The starting design was an antibody Fv modelled against Darcynin, a protein from an unclassified Rhizobacter. All structures and outcomes here were computed, and none was confirmed by experiment.

Target sequence: MSRVHTFFMLLQATSHWRSLDAEQRAAFRERVLVLVFQNFPSLRLRQFETCASRWDTQCAEVAVWETPDLDEYHAAVEALHACEYFGRPYFEVINVIPTRGECWREDDFAVSQSCAL

Starting design: VH: EVQLLESGGGVVQPGGSLRLSCAASGFTFSTYIMNWVRQAPGRGLEWVSAISRSGSNTYYADSVKGRFTISRDNSKNTLYLQMNSLRAEDTAVYYCAKRKLVLYSSGRYSKDGYWGQGTLVTVSS VL: DIVMTQSPLSLPVTPGEPASISCRSSQSSSDPWRPITVDWYLQKPGQSPQLLIYLISNRASGVPDRFSGSGSGTDFTLKISRVEAEDVGVYYCMQAEGYPITFGQGTRLEIK

The two are predicted to dock like this:
Amino acid sequence: MSRVHTFFMLLQATSHWRSLDAEQRAAFRERVLVLVFQNFPSLRLRQFETCASRWDTQCAEVAVWETPDLDEYHAAVEALHACEYFGRPYFEVINVIPTRGECWREDDFAVSQSCAL
Amino acid sequence: EVQLLESGGGVVQPGGSLRLSCAASGFTFSTYIMNWVRQAPGRGLEWVSAISRSGSNTYYADSVKGRFTISRDNSKNTLYLQMNSLRAEDTAVYYCAKRKLVLYSSGRYSKDGYWGQGTLVTVSS
Amino acid sequence: DIVMTQSPLSLPVTPGEPASISCRSSQSSSDPWRPITVDWYLQKPGQSPQLLIYLISNRASGVPDRFSGSGSGTDFTLKISRVEAEDVGVYYCMQAEGYPITFGQGTRLEIK
């Protein structure tokens, strides 16, 4: 069975992460994405900074994981513990929100995404 | 010492079947995604199939879907490729391969890209 | 599927002179956080492929520093600063950003 699982991982950034400049952060994000994709070609990881203008600052970033293989997800998380992502750490997990893996179809309603300030 | 040893190749008529094996040693086999890659005589490399660490997910090139089945036995450190309904165009040397990328805390990468010696499959009448 | 196109397919080189091999992907990555990267393999006559360069520009263990890789987007290049007789073989670029994994057609490097 090859159902795609989607997880929303809510992350808090640490002072180690905040101490990096923008180029250092971008370089690290690229290295992490390369690490994950090279080891787990079926796994997708997308990570977003939250819109901090409103404050509810419960999380600094959201990582979205999609995989047909839960073993790959767990192995990828282990790999992140072995590097600075979770190892230094740069990020700490606040919560992981699993989903049913199906979203509402685009033709059900128009979707407009904007970051509310 | 890492070793990947393919076996089970041979000569078979069109429509026939073969089962390839790849015996692994010198690394923790169960933690690697494994691949089969083939090379027809005088031709380039073509990826054939991959299998997840646990064996629960399998991936195939369109040219072999429905005819080939990849599997693994982590207790025996062995990767398999069951090839059915073989065709002349399946004639090739078949390699098993492992790859792993490591990111060190320094920010440096290291990549493992080891391939076995290959086993020849010839499909001819 | 991402098609990888190599150029040239045949590359005769005088020993001691540089060589350059191009590899181009048929499309950009569909995920802006997941750019296409390439690995380069060398298959010497009668041998299995050996990893030469990974992630565009990193040399694998034991690979001489006369080999270098570069590129971004859809265009990637392998360079050999001074070709030696032992460099003879077929060079393949490979991408593995998802399934299927795909290789270029190969570039046969020969001493002329």
């Amino acid at each position: 069975m090859s159902r795609v699982h989607t997880f929303f991982m809510l992350l808090q950034a640490t002072s180690h992460w905040r101490s990096l400049d923008a180029e250092q952060r971008a370089a690290f994000r690229e290295r992490v994405l390369v690490l994950v994709f090279q080891n787990f070609p079926s796994l997708r990881l997308r990570q977003f900074e939250t819109c901090a203008s409103r404050w509810d600052t419960q999380c600094a970033e959201v990582a979205v994981w999609e995989t047909p293989d839960l073993d790959e997800y767990h192995a990828a998380v282990e790999a992140l513990h072995a590097c600075e992502y979770f190892g230094r750490p740069y990020f700490e997990v606040i919560n992981v929100i699993p989903t049913r893996g199906e979203c509402w179809r685009e033709d059900d309603f128009a979707v407009s995404q904007s970051c509310a300030l | 010492e890492v070793q990947l040893l393919e076996s089970g190749g041979g000569v078979v008529q069109p429509g026939g079947s073969l089962r390839l094996s790849c015996a692994a040693s010198g690394f923790t086999f169960s933690t690697y995604i494994m691949n089969w890659v083939r090379q027809a005589p005088g031709r380039g490399l073509e990826w054939v199939s991959a299998i997840s660490r646990s064996g629960s997910n399998t991936y195939y090139a369109d040219s072999v879907k429905g005819r080939f089945t990849i599997s693994r036995d982590n207790s025996k450190n062995t990767l398999y490729l069951q090839m059915n309904s073989l065709r002349a165009e399946d004639t090739a040397v078949y390699y098993c391969a492992k790859r792993k990328l490591v990111l060190y805390s320094s920010g440096r990468y290291s990549k493992d890209g080891y391939w076995g010696q290959g086993t020849l499959v010839t499909v001819s009448s | 599927d991402i098609v990888m196109t190599q150029s040239p397919l045949s590359l005769p080189v005088t020993p001691g002179e540089p060589a350059s091999i191009s590899c181009r992907s048929s499309q950009s990555s569909s995920d802006p956080w997941r750019p296409i990267t390439v690995d380069w393999y060398l298959q010497k006559p009668g041998q299995s492929p050996q990893l030469l360069i990974y992630l565009i520009s990193n040399r694998a263990s034991g690979v001489p520093d006369r080999f270098s890789g570069s590129g971004s987007g859809t265009d990637f290049t392998l360079k050999i600063s001074r070709v030696e007789a032992e460099d003879v073989g077929v060079y393949y670029c490979m991408q593995a950003e998802g399934y299927p994994i795909t290789f270029g057609q190969g570039t046969r490097l020969e001493i002329k």

Heavy-chain residues carry the prefix H: and light-chain residues L:, while unprefixed residues belong to the target. Numbering is sequential along each chain rather than following an antibody scheme.

CDR-H3 lay along the target helix running through Arg31, Val34, Leu35 and Gln38. The light chain met the same helix and reached the strand bearing Arg44 and Arg46. To one side, CDR-H2 faced an acidic patch around Asp69 and Asp71.

## Mutant 1: H:L101F and L:Y99Q

H:Leu101 in CDR-H3 nestled against Val34, Leu35 and Gln38, its backbone hydrogen-bonded to Asn39, while L:Tyr99 in CDR-L3 rested on Pro41 and Ser42. With both replaced, the modelled interaction got weaker. The mutant could not be placed reliably, but phenylalanine may have crowded the helix, or glutamine may have covered the proline less well than a ring.

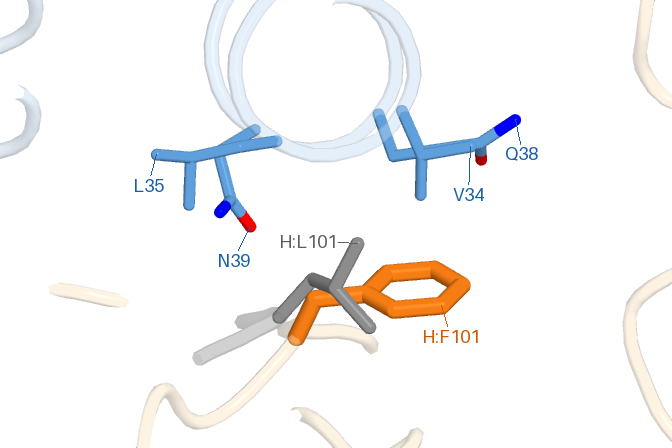
H:L101F beside Val34, Leu35, Gln38 and Asn39, with the old side chain gray, the new one orange and target residues blue. Here and below, any dashes link polar atoms that lie close in one sampled model; some don't hold up in repeat predictions, and the text doesn't count them.

## Mutant 2: H:R53G and H:Y59F

In CDR-H2, H:Arg53 leaned on Ala75, and H:Tyr59 grazed Ser42, Pro68 and Glu72. The modelled interface deteriorated. Its new geometry was uncertain, and the cost could have come from losing either the arginine side chain or the tyrosine hydroxyl.

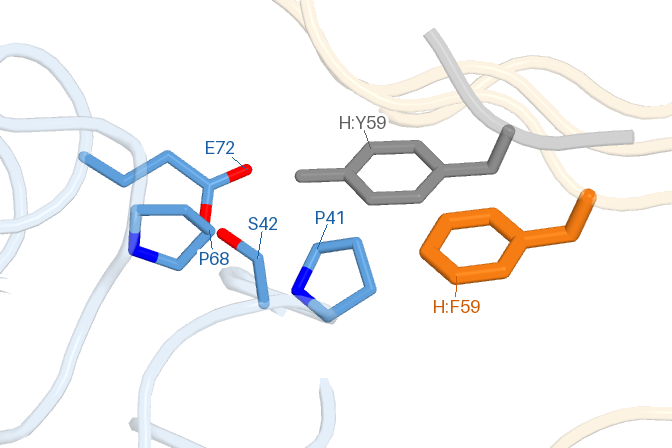
H:Y59F near Pro41, Ser42, Pro68 and Glu72.

## Mutant 3: H:L101I, H:G107L and H:Y109L

Alongside H:Leu101 on the helix, H:Gly107 skimmed Arg31, and H:Tyr109 lay against Arg31 and Val34, hydrogen-bonding to the Arg31 backbone. Changing all three weakened the modelled interaction. No dependable pose emerged, though leucine cannot reproduce the tyrosine's side-chain hydrogen bond, which is one possible cause.

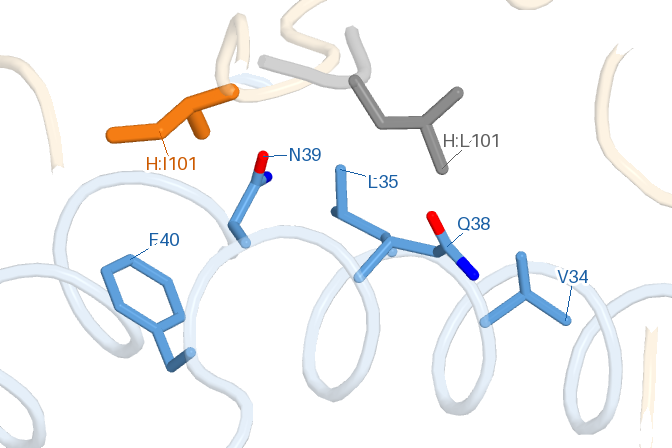
H:L101I, overlaid on the earlier pose, near Val34, Leu35, Gln38 and Asn39.

## Mutant 4: H:S56T, H:L103W and H:S105N

H:Leu103 sat against Arg31, Leu35 and Cys83, while H:Ser56 and H:Ser105 only brushed Asp71 and Glu84, respectively. The modelled interface was essentially unchanged, and the starting design remained the running best. The new contacts were unclear. Position H:103 may have room for a larger hydrophobic group, unless the other substitutions masked a cost.

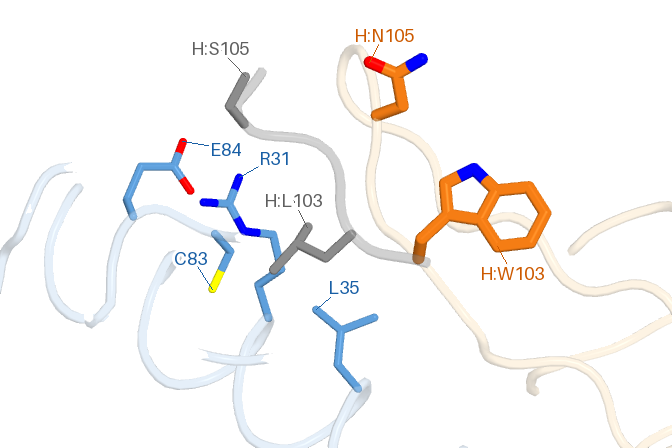
H:L103W and H:S105N with Arg31, Leu35, Cys83 and Glu84.

## Mutant 5: H:S52D and L:Y99S

H:Ser52 lay at the edge of Asp69, and L:Tyr99 covered Pro41 and Ser42. This pair gave a weaker modelled interaction, with no trustworthy placement. Aspartate may have been repelled by the acidic patch, and serine would leave much of the proline uncovered.

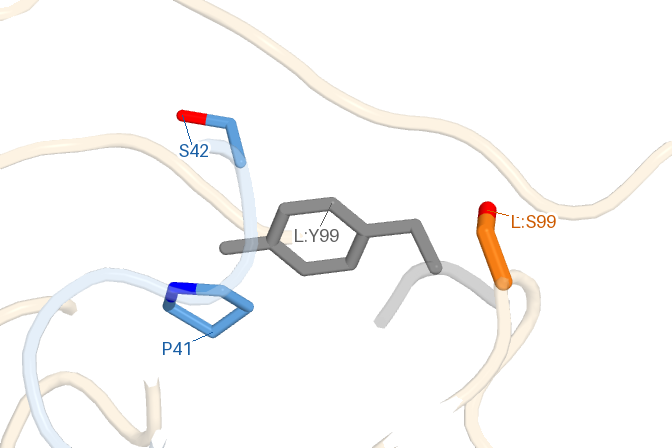
L:Y99S, overlaid on the earlier pose, beside Pro41 and Ser42.

## Mutant 6: H:L101N

Here the leucine against Val34, Leu35 and Gln38 was changed alone, to a polar residue of similar size. The modelled interface deteriorated. Although the pose was unresolved, an amide probably suits this greasy spot poorly. Phenylalanine and isoleucine had also appeared in weaker mutants, so leucine's shape may matter too.

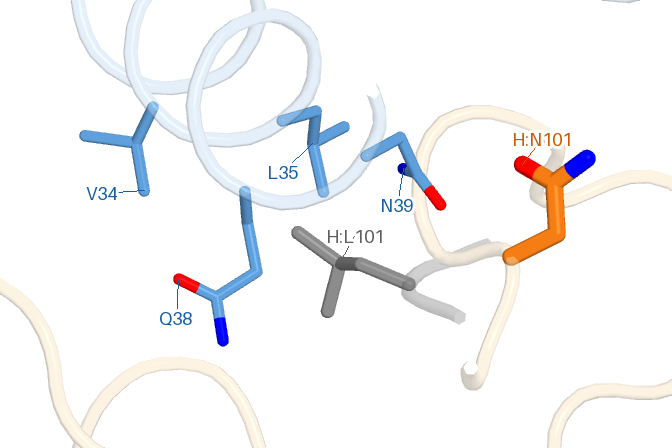
H:L101N next to Val34, Leu35, Gln38 and Asn39.

## Mutant 7: H:Y59F and H:G107N

Both original residues made only glancing contacts, H:Tyr59 with Ser42, Pro68 and Glu72, and H:Gly107 with Arg31. The modelled interaction got weaker, and the binder's position was uncertain. Each site had now changed in two weaker mutants, which hints that the hydroxyl or the glycine's flexibility was useful without establishing either.

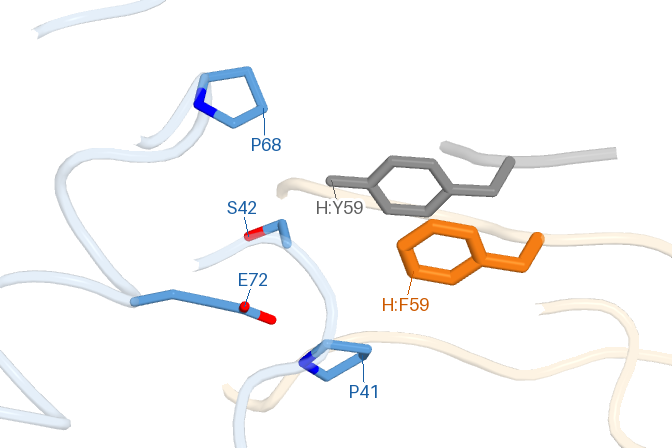
H:Y59F with Pro41, Ser42, Pro68 and Glu72.

## Mutant 8: H:R53K and H:L103W

H:Arg53 rested on Ala75, and H:Leu103 on Arg31, Leu35 and Cys83. Swapping them left a poorer modelled interface that could not be drawn with confidence. Because the tryptophan had been tolerated in mutant 4, lysine is the likelier cause, although the accompanying substitutions differed.

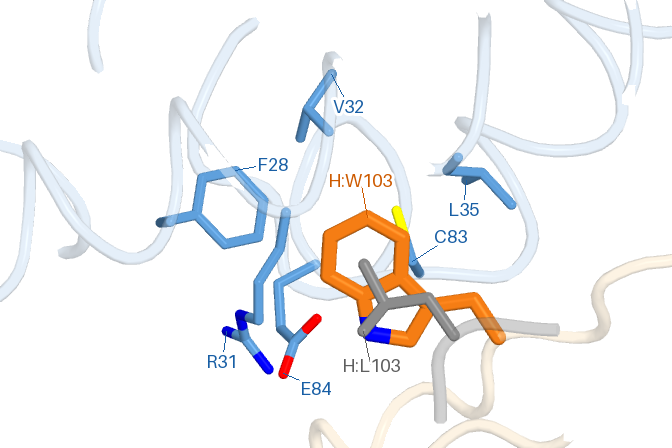
H:L103W among Phe28, Arg31, Val32, Leu35 and Cys83.

## Mutant 9: H:Y104L and L:A96S

H:Tyr104 in CDR-H3 had no lasting target contact, and L:Ala96 in CDR-L3 just reached Phe37 and Pro41. The modelled interaction got stronger, and this mutant became the running best.

H:Leu104 still made no consistent contact, while L:Ser96 brushed Gln38 and Pro41. Nearby, L:Arg34 gained hydrogen bonds to the backbones of Phe37 and Phe40. The benefit may have come indirectly from a better-seated light chain, but neither substitution was tested alone.

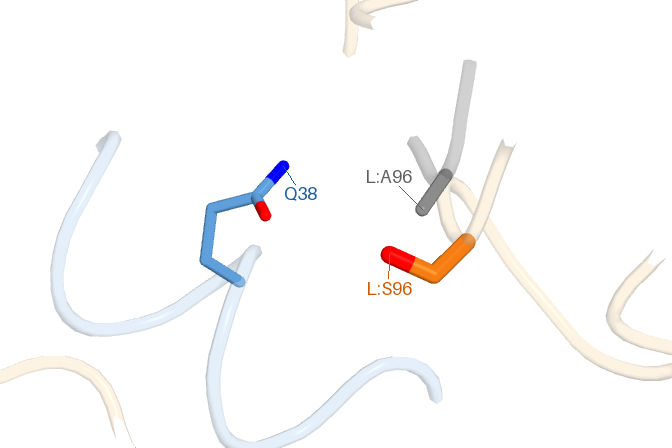
L:A96S beside Gln38.

## Mutant 10: H:S54Q, H:N57K and H:L103D

H:Ser54 hydrogen-bonded to Asp71, H:Asn57 hydrogen-bonded to Asp69, and H:Leu103 lay on Arg31 and Leu35. The modelled interface deteriorated sharply, leaving no credible pose. The longer CDR-H2 side chains may have overshot their partners, despite lysine's complementary charge, and aspartate would put a charge against hydrophobic Leu35.

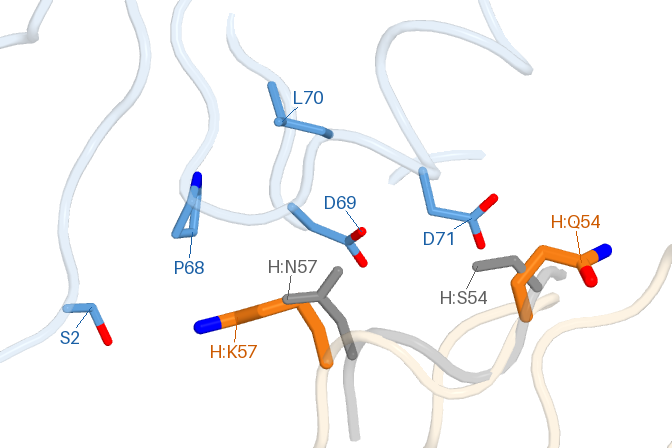
H:N57K and H:S54Q near Pro68, Asp69, Leu70 and Asp71.

## Mutant 11: H:S54N

This time only the serine that hydrogen-bonded to Asp71 was replaced. A stronger modelled interaction made this the new running best.

H:Asn54 settled against Asp71, and neighbouring H:Arg53 gained a salt bridge and a backbone hydrogen bond to that aspartate. H:Ser56 lost its hydrogen bond to Asp71, as did L:Arg34 to the Phe37 backbone. Asparagine probably helped by repositioning this particular loop so that the arginine could engage.

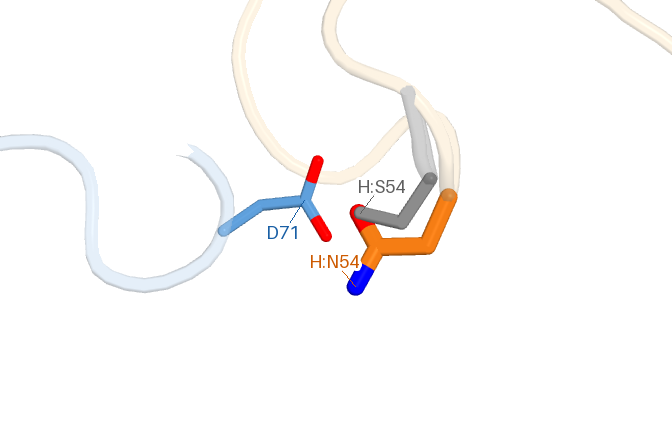
H:S54N beside Asp71.

## Mutant 12: H:N54A, H:Y59K and H:L101I

In the running best, H:Asn54 lay against Asp71, H:Tyr59 hydrogen-bonded to Asp69, and H:Leu101 kept its place on the helix. The modelled interaction became much weaker. With no reliable pose, the loss could not be apportioned, but disturbing both the acidic patch and the helix contact plausibly compounded it.

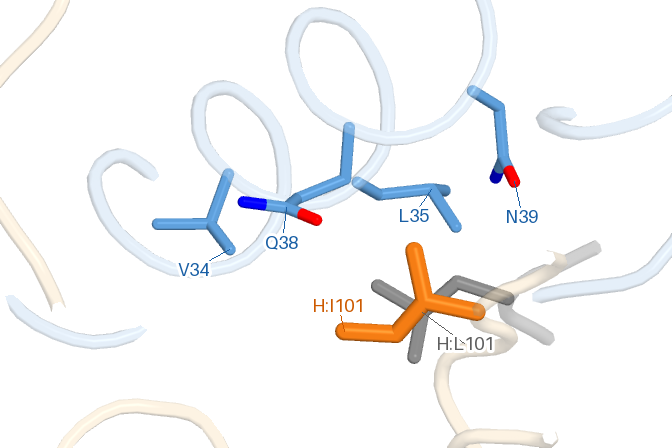
H:L101I near Val34, Leu35, Gln38 and Asn39.

## Mutant 13: H:R53G, L:I36E and L:E97T

H:Arg53 now formed salt bridges with Asp71 and Glu78, touched Ala75 and hydrogen-bonded through its backbone to Asp71. L:Ile36 in CDR-L1 had no persistent contact, and L:Glu97 in CDR-L3 grazed Pro41. The modelled interface improved greatly, and all three substitutions entered the running best.

The new residues did little directly: H:Gly53 skimmed Glu72, L:Thr97 skimmed Phe37, and L:Glu36 had no regular partner. Around them, however, the contacts shifted. H:Ile33 moved from Glu72 to Pro41, H:Ser52 and H:Asn54 left Asp71, and H:Asn54 and H:Ser56 hydrogen-bonded to Asp69.

Removing the bulky arginine may have allowed a better overall fit. Yet H:R53G had also been part of the weaker mutant 2, so any benefit from it probably depended on the surrounding sequence.

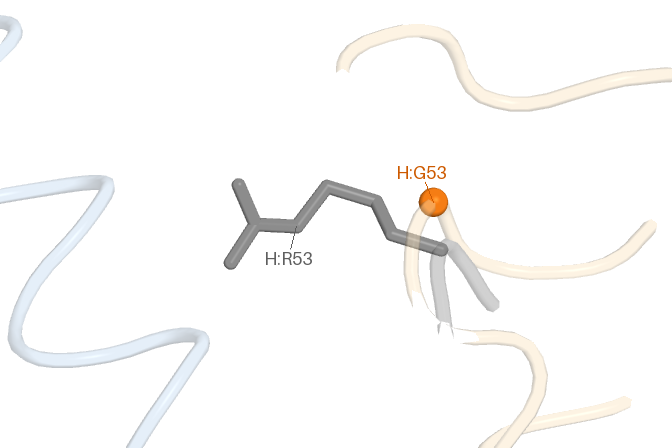
H:R53G, with the old binder overlaid on the new pose and no target residue close enough to draw.

## Mutant 14: H:N54H, H:V102I and H:L104F

H:Asn54 hydrogen-bonded to Asp69, while H:Val102 and H:Leu104 lightly touched Leu35 and Cys83, respectively. Together the substitutions made the modelled interaction far weaker.

H:His54 lay against Asp71 instead of bonding to Asp69, and L:Thr37 lost its packing on Val34. The two CDR-H3 replacements kept the same faint contacts. The histidine ring may have fitted the polar network badly, though it was not tested alone.

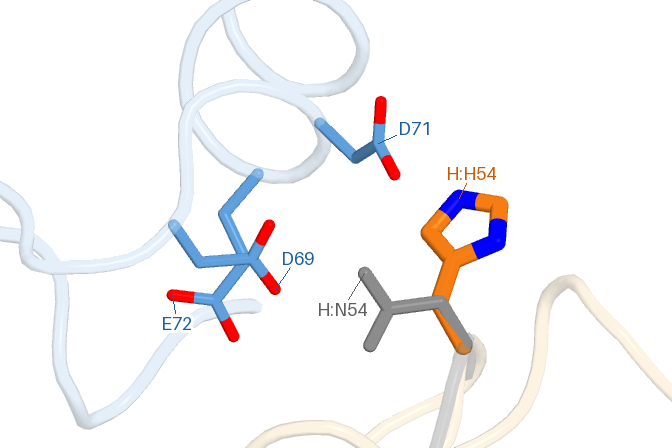
H:N54H near Asp69, Asp71 and Glu72.

## Mutant 15: H:N54S

The asparagine bonded to Asp69 reverted to the original serine. The modelled interface held about level, so the running best stayed in place.

H:Ser54 kept the hydrogen bond to Asp69. H:Ser56 lost its own, while H:Asn57 gained one to Ser42. Either small polar residue apparently served here, consistent with asparagine's earlier advantage having depended on H:Arg53.

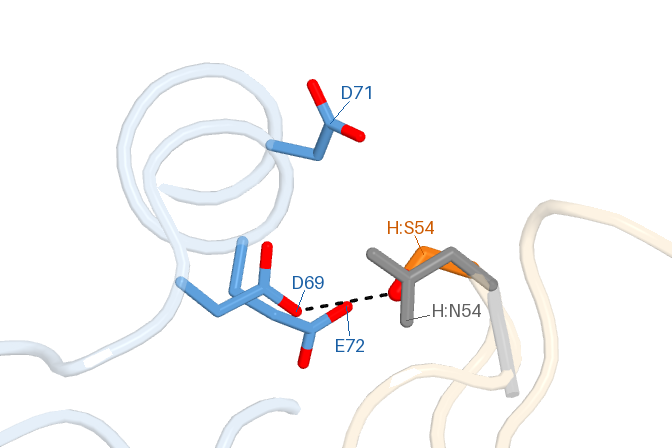
H:N54S with Asp69, Asp71 and Glu72.

## Mutant 16: H:N57S and H:G113Y

H:Asn57 hydrogen-bonded to both Asp69 and Glu72, whereas H:Gly113 in CDR-H3 had no stable target contact. The modelled interaction barely changed, and neither substitution was kept.

H:Ser57 retained only the Asp69 bond, H:Asn54 switched from Asp69 to Asp71, and H:Tyr113 found no steady partner. The clustered carboxylates seem to offer short hydrogen-bond donors several comparable arrangements.

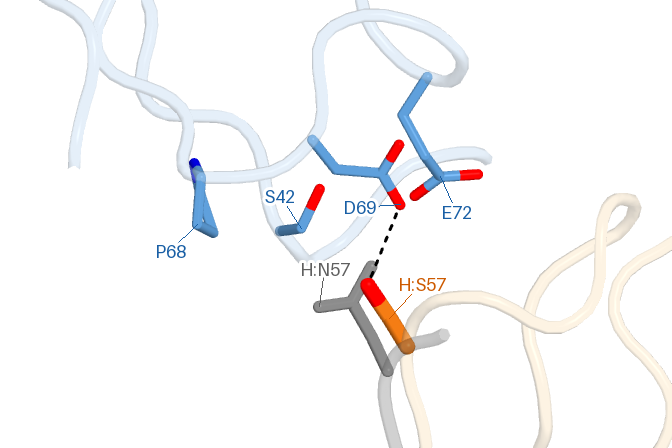
H:N57S near Ser42, Pro68, Asp69 and Glu72.

## Mutant 17: H:L104F, H:S105I and H:K111F

These CDR-H3 residues had only marginal contacts: H:Leu104 with Cys83, H:Ser105 with Ala82 and Glu84, and H:Lys111 with Gln38. The modelled interface deteriorated badly, and no pose could be trusted. The old contacts do not explain so large a loss. Added hydrophobic bulk may have reshaped the loop, and H:L104F had also featured in the much weaker mutant 14.

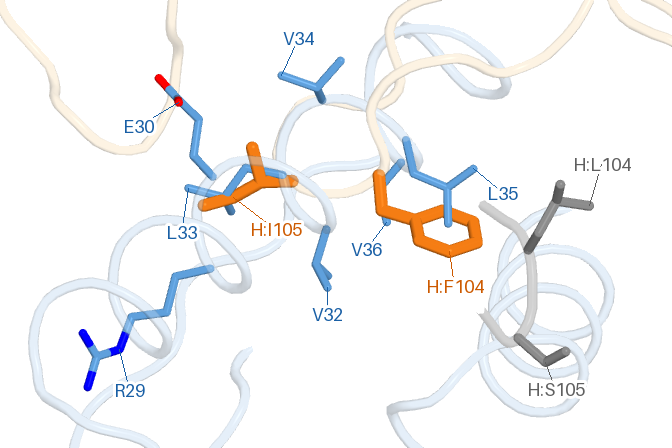
H:L104F and H:S105I, overlaid on the earlier pose, near the target helix from Arg29 to Val36.

## What the target favors

The overall best was mutant 13, carrying H:R53G, H:S54N, H:Y104L, L:I36E, L:A96S and L:E97T. Its modelled interaction was far stronger than the starting design's, although the predicted interface was only moderately confident.

Final design: VH: EVQLLESGGGVVQPGGSLRLSCAASGFTFSTYIMNWVRQAPGRGLEWVSAISGNGSNTYYADSVKGRFTISRDNSKNTLYLQMNSLRAEDTAVYYCAKRKLVLLSSGRYSKDGYWGQGTLVTVSS VL: DIVMTQSPLSLPVTPGEPASISCRSSQSSSDPWRPETVDWYLQKPGQSPQLLIYLISNRASGVPDRFSGSGSGTDFTLKISRVEAEDVGVYYCMQSTGYPITFGQGTRLEIK

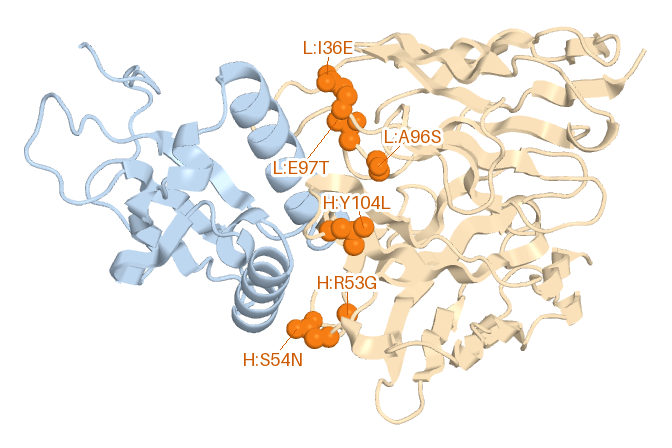
The final complex, with the target pale blue, the binder pale orange and side chains that differ from the start as orange spheres.

The predictions favored hydrophobic cover for the helix around Val34 and Leu35: leucine at H:101, a hydrophobic residue at H:103 and tyrosine at H:109, supported by L:Pro35 and L:Leu55. Small hydroxyl residues, L:Thr37 and L:Ser96, hydrogen-bonded to Gln38. H:Ile33, H:Tyr59 and L:Tyr99 gathered around Pro41, while L:Trp33 covered Leu33 and the strand from Arg46 to Phe48, and L:Asp31 paired with Arg44. Several of these residues were never varied, so their case rests on contacts alone.

At Asp69, the predictions favored short, neutral donors such as serine and asparagine at H:54, H:56 and H:57, with glycine at H:53 in the final context. They argued most directly against replacing H:Leu101 with asparagine. More tentatively, since the substitutions came in groups, they disfavored long or bulky residues at H:54 and H:57, aspartate at H:52 or H:103, phenylalanine at H:104, and removing the tyrosines at H:59, H:109 and L:99.